# Designing a minibinder for RuvC

The target is the crossover junction endodeoxyribonuclease RuvC from Rhodococcus.

Target sequence: MSGAIVGLDPSMGAAGMAILRNPRVVEGRNRPELKTIASQNTGGTISQRALRIGLQGDRIVEALPDRIRLVLVEGMPFRQPKFSGLYQERCALLYSVTRFLARRGIPVIEVSVTTIKYFATGNGQAEKEDVKKAMGELWPNANIHNDNESDALAIATIGAQKLGWYEPELPCHYAPKIDWTGVNG

Starting binder: DREAWDRLSPDERAFLREMLDMFGRNFRAQQREDRRRGDGNPDALREFRRDVRDFVVIFLAATDRLDRLL

Predicted complex (target, then binder):
């Protein structure tokens, strides 16, 4: 029961992070903590790109709360049909951070983009604006600055619902097709 | 980089190999679909190999940095 739930949308330019704490333990505060971890996402040599991605990983890890019950991450899209220029960079960032978390024994759950959209709106093909609107309605005390924060908040909310943190349950949709192995132990 | 690779645990190497296998399967599936639609890219294999190499280089560099935080 201890530790925060973290929703993470790892991105080179503007990673989104949402931190939720158990409302039964944290007196006087039940507002989602939202962060944008921004970086300059420009090209360059392989060495320059590797350095920027490593620094972004450092920033994401440094932004994590002290005690973590569970991290949920937006998974990689299956493929990029037109251009995959940033695909490999996002993979490297996601999986290096995931490896860091795994080495610390922190459970990590992957959530697809389609599941995030369906959970937030009831429509697996929803637009980013629809997800942000839904998250603002679900969390009226959240200060959502951008799409990455709203996605991260949706991701974290999926975790909080799974762990039964809210009673009565939050008025949101089901989050299908998630492998929860390692969470209920 | 061989030294960075050697710093990975056996389980981490297995996971990386599984990811690379998944990238290969996804690439081949996409190539079959593109041929079906008549959308073939003659440079696709070269671009895929470059992207995989870049991923490995960047991943190993990032994991090396994060290891210093452990």
């Amino acid at each position: 029961m201890s530790g925060a739930i973290v929703g993470l949308d790892p991105s080179m330019g503007a990673a989104g992070m949402a931190i939720l704490r158990n409302p039964r333990v944290v007196e006087g505060r039940n507002r989602p903590e939202l962060k944008t971890i921004a970086s300059q996402n420009t090209g360059g040599t392989i060495s320059q790109r590797a350095l920027r991605i490593g620094l972004q990983g450092d920033r994401i890890v440094e932004a994590l709360p002290d005690r973590i019950r569970l991290v949920l991450v937006e998974g990689m899209p299956f493929r990029q049909p037109k251009f995959s220029g940033l695909y490999q960079e996002r993979c490297a960032l996601l999986y290096s951070v995931t490896r860091f978390l795994a080495r610390r024994g922190i459970p990590v759950i992957e959530v697809s983009v389609t599941t995030i959209k369906y959970f937030a709106t009831g429509n697996g093909q929803a637009e980013k604006e629809d997800v942000k609107k839904a998250m603002g309605e679900l969390w009226p005390n959240a200060n959502i600055h951008n799409d990455n924060e709203s996605d991260a908040l949706a991701i974290a909310t999926i975790g909080a619902q799974k762990l039964g943190w809210y009673e009565p349950e939050l008025p949101c949709h089901y989050a299908p097709k998630i492998d929860w192995t390692g969470v209920n132990g | 980089d061989r030294e960075a690779w050697d710093r990975l645990s056996p389980d981490e190497r297995a996971f990386l190999r599984e990811m690379l296998d998944m990238f290969g399967r996804n690439f081949r599936a996409q190539q079959r679909e593109d041929r079906r639609r008549g959308d073939g890219n003659p440079d696709a294999l070269r671009e895929f190999r470059r992207d995989v190499r870049d991923f490995v280089v960047i991943f190993l560099a990032a994991t090396d940095r994060l290891d210093r935080l452990l």

All structures and binding effects here are computed predictions, not experimental findings.

## 1. A29Q and R65I

The starting binder is our baseline. Its A29 grazes target R79, while its R65 rests against target G54 and L55 and forms a salt bridge with D58. Is A29Q with R65I predicted to improve binding?

Prediction: No, a regression. The model cannot place this design reliably. Isoleucine may suit the charged surroundings poorly, but either mutation could be responsible.

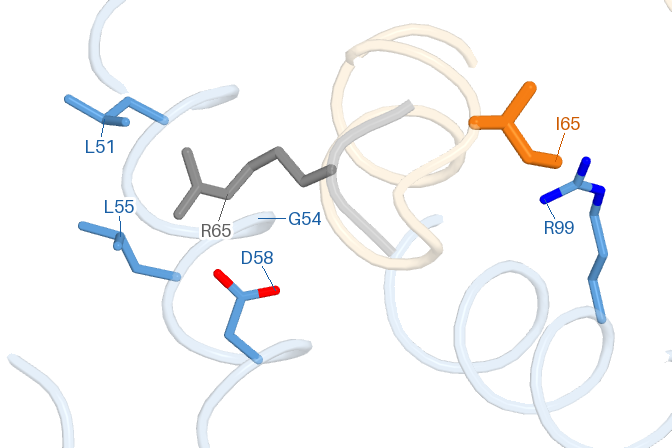
R65I overlaid on the earlier pose near target G54, L55 and D58, with the old side chain gray, the new one orange and target residues blue. In every panel, a dashed line is a polar contact in that particular model; some don't hold up in repeat predictions, and the text doesn't count them.

## 2. A29L and L66I

Binder A29 lies near target R79, and binder L66 nestles against target S96, V97 and F100. Are A29L and L66I likely to make the binder stickier?

Prediction: No, likely less sticky. The binding arrangement becomes uncertain. Isoleucine branches closer to the backbone than leucine and may fit less well, though the added bulk at 29 could also matter.

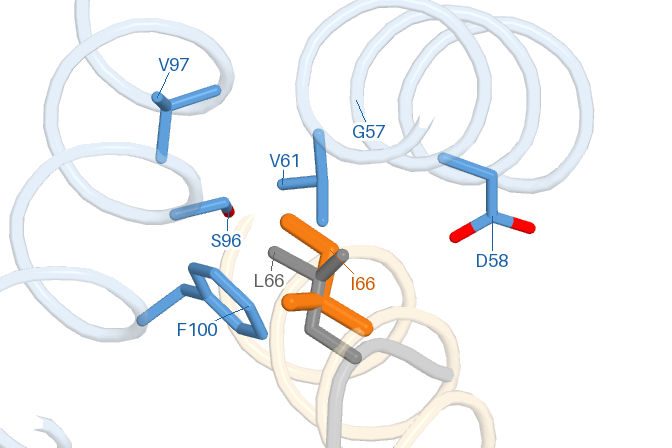
L66I near target S96, V97 and F100.

## 3. D54K and L66F

Binder D54 touches target I46 and pairs with R49, while binder L66 occupies the patch beside target F100. What affinity change is expected from D54K with L66F?

Prediction: A large decrease. No dependable complex emerges. Lysine could repel target R49, and phenylalanine could crowd the leucine's site.

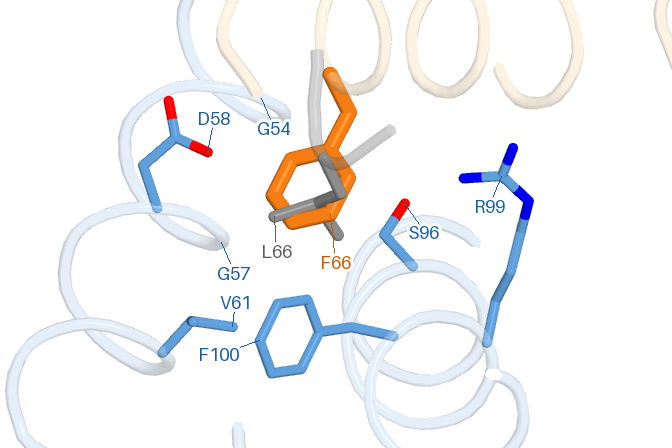
L66F near target S96, R99 and F100.

## 4. F15M

Binder F15, on the second helix, leans against target Y95. Is F15M predicted to improve binding?

Prediction: Yes, an improvement. M15 makes no consistent target contact here, but binder L69 gains one with target F100. A flexible side chain may let the helices settle better, although the contacts do not establish this. F15M joins the baseline.

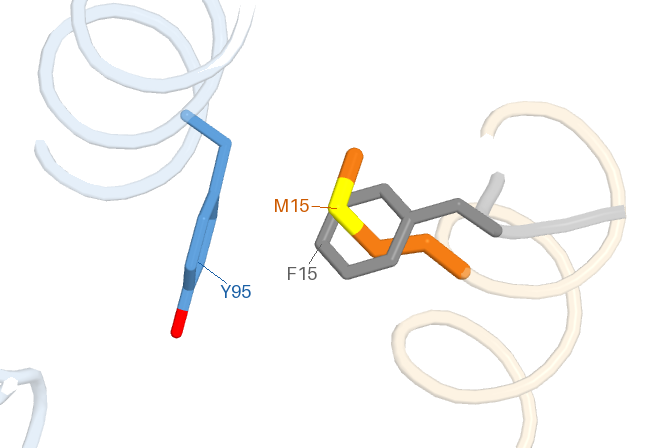
F15M beside target Y95.

## 5. F55L and I58L

On the third helix, binder F55 meets target Q88, C91 and A92, and binder I58 meets target I46, R49, A50, I53 and A92. Are F55L and I58L likely to make the binder stickier?

Prediction: Yes, likely much stickier. L55 keeps the same partners, and L58 trades target A92 for E89. Binder D11 gains salt bridges to target R99 and R103, while binder R7 and E12 lose bonds to R103 and binder L8 leaves R99. The leucines probably fit these helical surfaces better, though neither can be credited alone. Both enter the baseline.

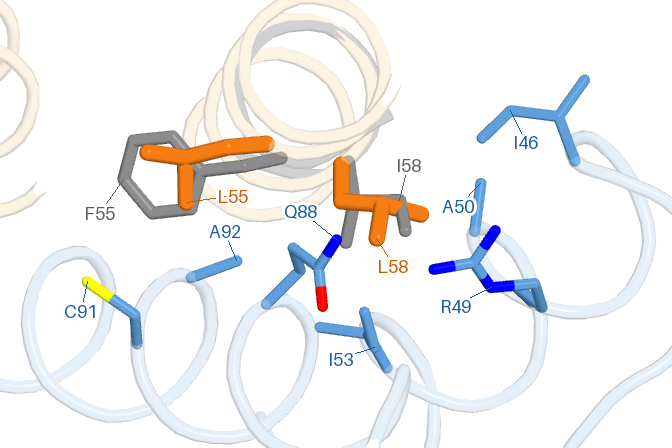
F55L and I58L among target I46, R49, A50, I53, Q88, C91 and A92.

## 6. L58H and A62G

Binder L58 sits against target I46, R49, A50, I53 and E89, and binder A62 brushes target I53 and S96. What affinity change is expected from L58H with A62G?

Prediction: A large decrease. The model finds no convincing placement. Histidine brings polarity to a largely nonpolar site, and glycine tends to destabilize helices, so both may contribute.

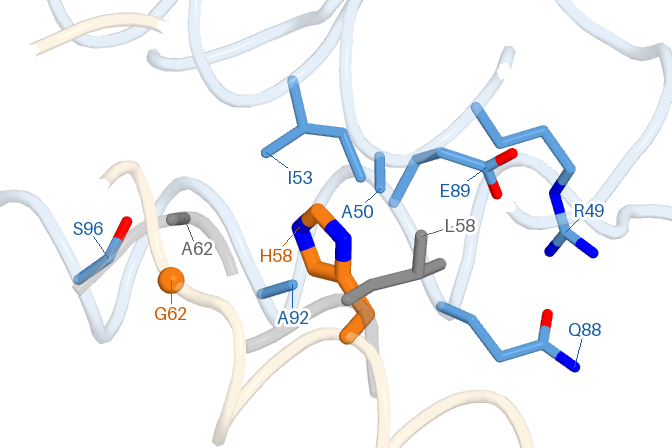
L58H and A62G overlaid on the earlier pose near target A50, I53, A92 and S96.

## 7. F59Y and R65E

Binder F59 contacts target A92, Y95 and S96. Binder R65 hydrogen-bonds to the backbone of target G54 and pairs with D58. Is F59Y with R65E predicted to improve binding?

Prediction: No; binding is about the same. Y59 loses target A92, E65 puts a like charge beside target D58, and binder D11 loses its salt bridges. New backbone hydrogen bonds, linking binder N26 to target P77 and binder D51 to target Q88, may compensate. The salt bridge at 65 appears dispensable in this combination. The baseline stays.

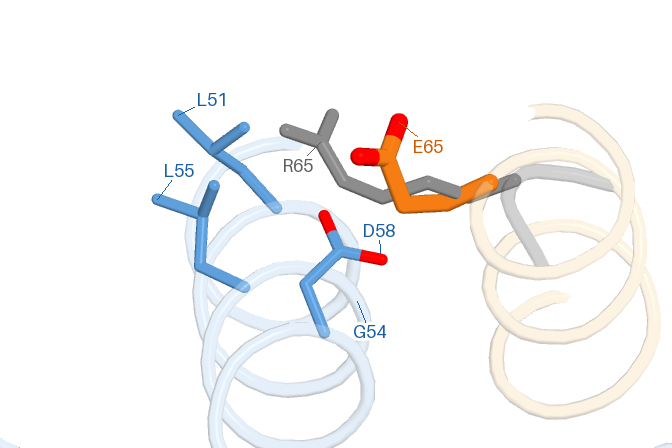
R65E beside target G54 and D58.

## 8. R65K and D67N

Binder R65 forms a salt bridge with target D58, as binder D67 does with target R99. Are R65K and D67N likely to make the binder stickier?

Prediction: No, likely far less sticky. The complex is no longer modelled with confidence. Design 7 tolerated a charge reversal at 65, so suspicion falls on removing the acid beside target R99, but D67N is not tested alone.

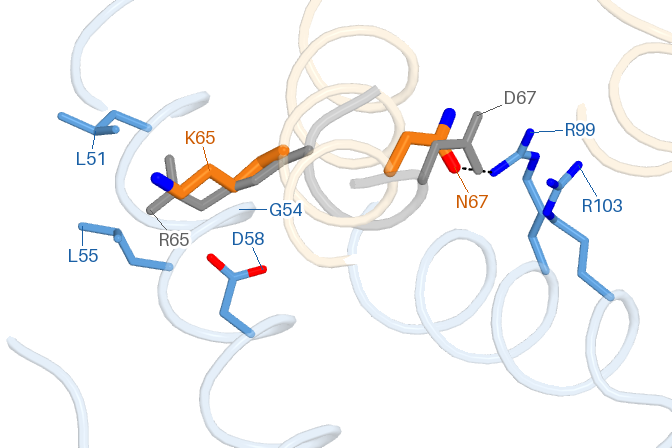
R65K and D67N near target D58, R99 and R103.

## 9. F23N and L70Q

Binder F23 lies against target Y87, Q88 and C91, and the binder's terminal L70 against target F100, R103 and R104. What affinity change is expected from F23N with L70Q?

Prediction: A large decrease. N23 hydrogen-bonds to target Q88, Q70 only skims target R104, and binder D11 loses its salt bridges. The new hydrogen bond probably cannot repay the lost nonpolar contact.

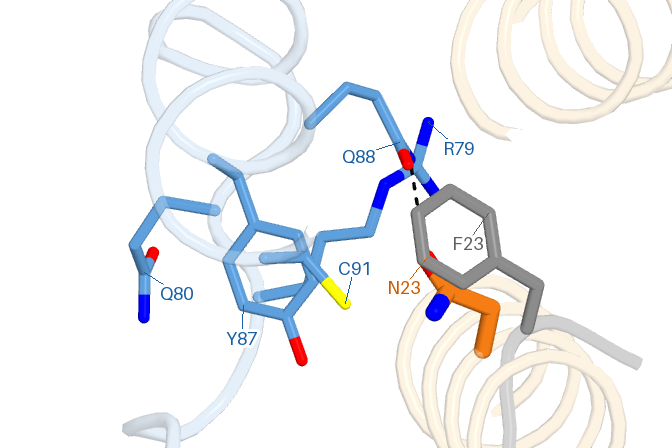
F23N near target Y87, Q88 and C91.

## 10. D51N

Binder D51 touches and hydrogen-bonds to target Q88. Is D51N predicted to improve binding?

Prediction: No, a regression. N51 touches target F83 and Q88, and its bond to Q88 now involves the backbone. Binder D11 loses its bridge to target R103, and binder L58 leaves target E89. Aspartate may be the better hydrogen-bond acceptor here, though that hardly explains the distant loss.

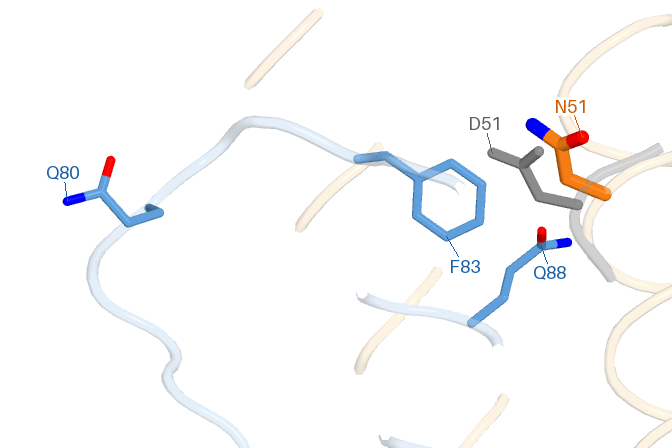
D51N near target F83 and Q88.

## 11. R65F and L66K

Binder R65 engages target G54 and D58, while binder L66 fits among target G57, S96, V97 and F100. Are R65F and L66K likely to make the binder stickier?

Prediction: No, likely far less sticky. The design has no trustworthy docked position. A plausible reason is that the pair puts a charge in a nonpolar patch and an oily ring beside an acid.

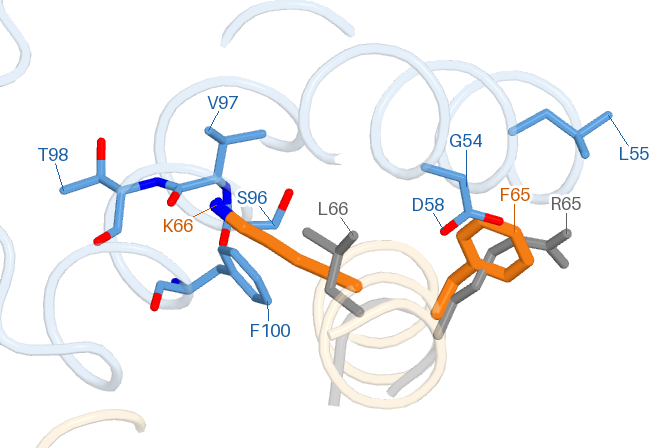
R65F and L66K overlaid on the earlier pose near target D58, V97 and F100.

## 12. L70A

Binder L70 covers target F100 and reaches R103 and R104. What affinity change is expected from L70A?

Prediction: A decrease. A70 makes only glancing contact with target R104. Binder L69 leaves target F100, and binder R65 loses its hydrogen bond to target G54, although binder F23 and D51 pick up target F83. Together with design 9, this suggests that the binder's end needs a sizeable nonpolar anchor.

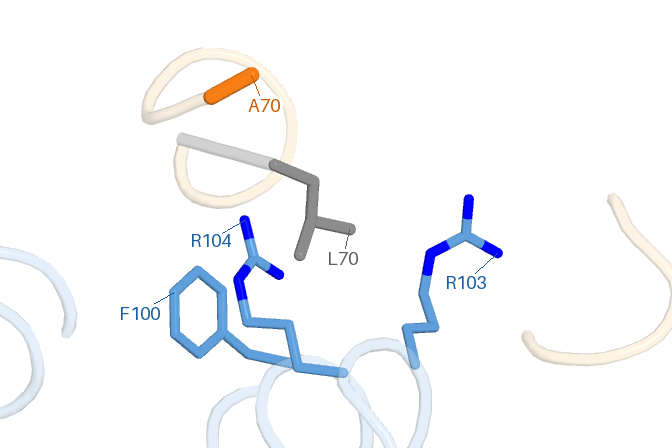
L70A near target F100, R103 and R104.

## 13. M22Y and D64R

Binder M22 touches target M76, while binder D64 has no lasting target partner. Is M22Y with D64R predicted to improve binding?

Prediction: Yes, an improvement. Y22 keeps target M76 and hydrogen-bonds to the backbone of P77, while R64 just reaches target R99. Binder N26 switches its hydrogen bond from target Y87 to the Q80 backbone, binder A62 settles against target I53, and binder E18 loses its bond to target Y95. A better grip on the target's loop may explain the gain, but tyrosine's share is not isolated. Both mutations join the baseline.

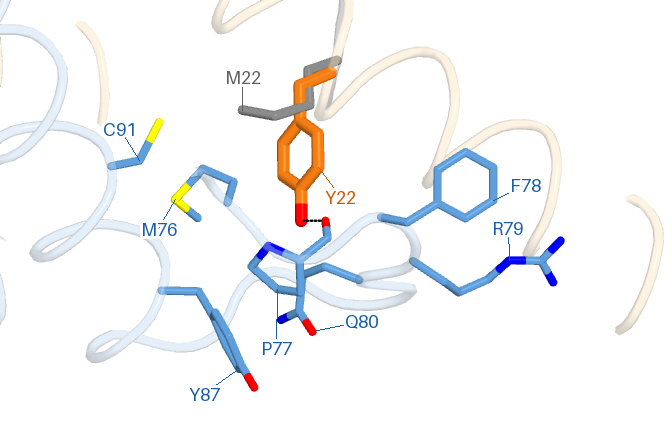
M22Y beside target M76, P77 and Q80.

## 14. M19F and N26K

Binder M19 contacts target C91 and Y95, and binder N26 hydrogen-bonds to the backbone of target Q80. Are M19F and N26K likely to make the binder stickier?

Prediction: No, likely far less sticky. F19 retains only target Y95, and K26 moves to target F78. Binder Y22 gains target Y95 and E110, but binder D11 and E12 lose contacts with target R99. The larger side chains may displace the second helix.

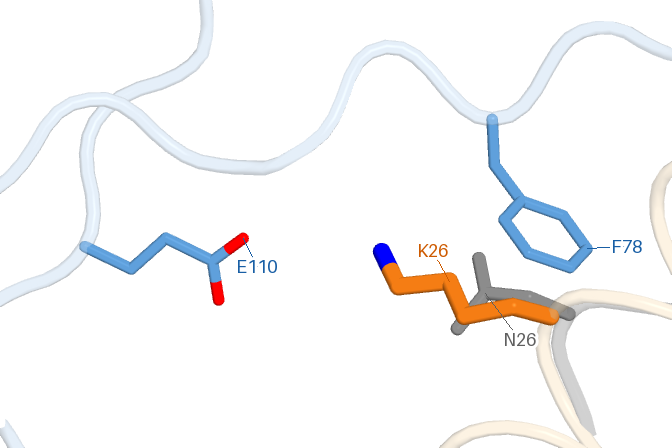
N26K near target F78 and E110, with the old binder overlaid on the new pose.

## 15. F59Y

Binder F59 rests on target A92, Y95 and S96. What affinity change is expected from F59Y alone?

Prediction: A large decrease. Y59 keeps those neighbors, but binder E12 loses its bridge to target R99, binder E18 leaves target Y95, and binder A62 leaves target I53. The hydroxyl may nudge the helices out of place. Design 7 absorbed this mutation alongside R65E on an earlier baseline, so its cost seems to depend on context.

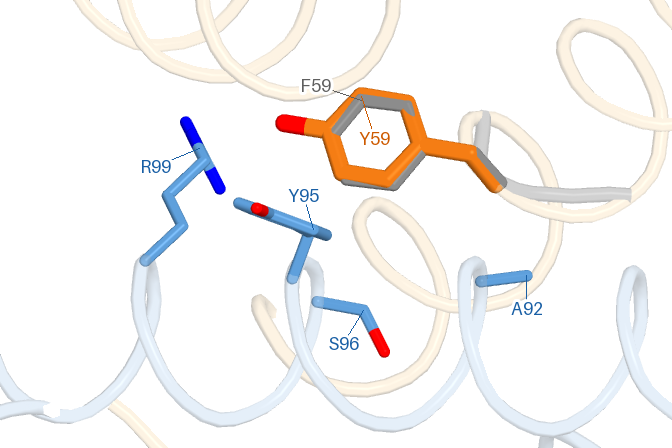
F59Y among target A92, Y95, S96 and R99.

## What the predictions favor

Design 13 is the best overall, carrying F15M, M22Y, F55L, I58L and D64R. Its interface is confidently modelled, and its predicted binding is far better than that of the starting binder.

Final binder: DREAWDRLSPDERAMLREMLDYFGRNFRAQQREDRRRGDGNPDALREFRRDVRDLVVLFLAATRRLDRLL

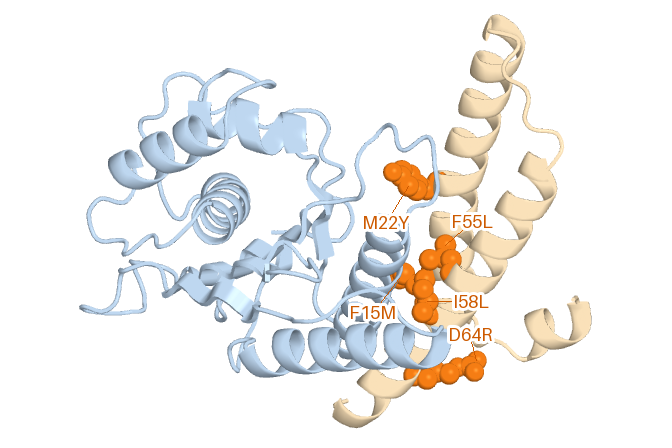
The final complex, with the target pale blue, the binder pale orange and the mutated side chains as orange spheres.

The predictions favor a nonpolar core of closely fitting shapes. Binder L55 and L58 meet the target around C91 and I53, while binder M15, M19 and F59 surround target Y95. Binder L66, L69 and L70 gather around target F100. At the target's loop, they favor aromatic binder residues at 22 and 23, with Y22 and N26 bonding to the backbone.

Acids suit the edges: binder D11, E12 and D67 face the target's R99 and R103 patch, and binder D51 sits beside target Q88. Binder R65 pairs with target D58, though that charge appears negotiable.

The predictions argue against shrinking binder L70, neutralizing D51 or adding a hydroxyl to F59 alone. With less certainty, because these mutations came in pairs, they also discourage polar residues at binder positions 23 and 58, replacing L66 or the acids at 54 and 67, and adding bulk at 19, 26 or 29.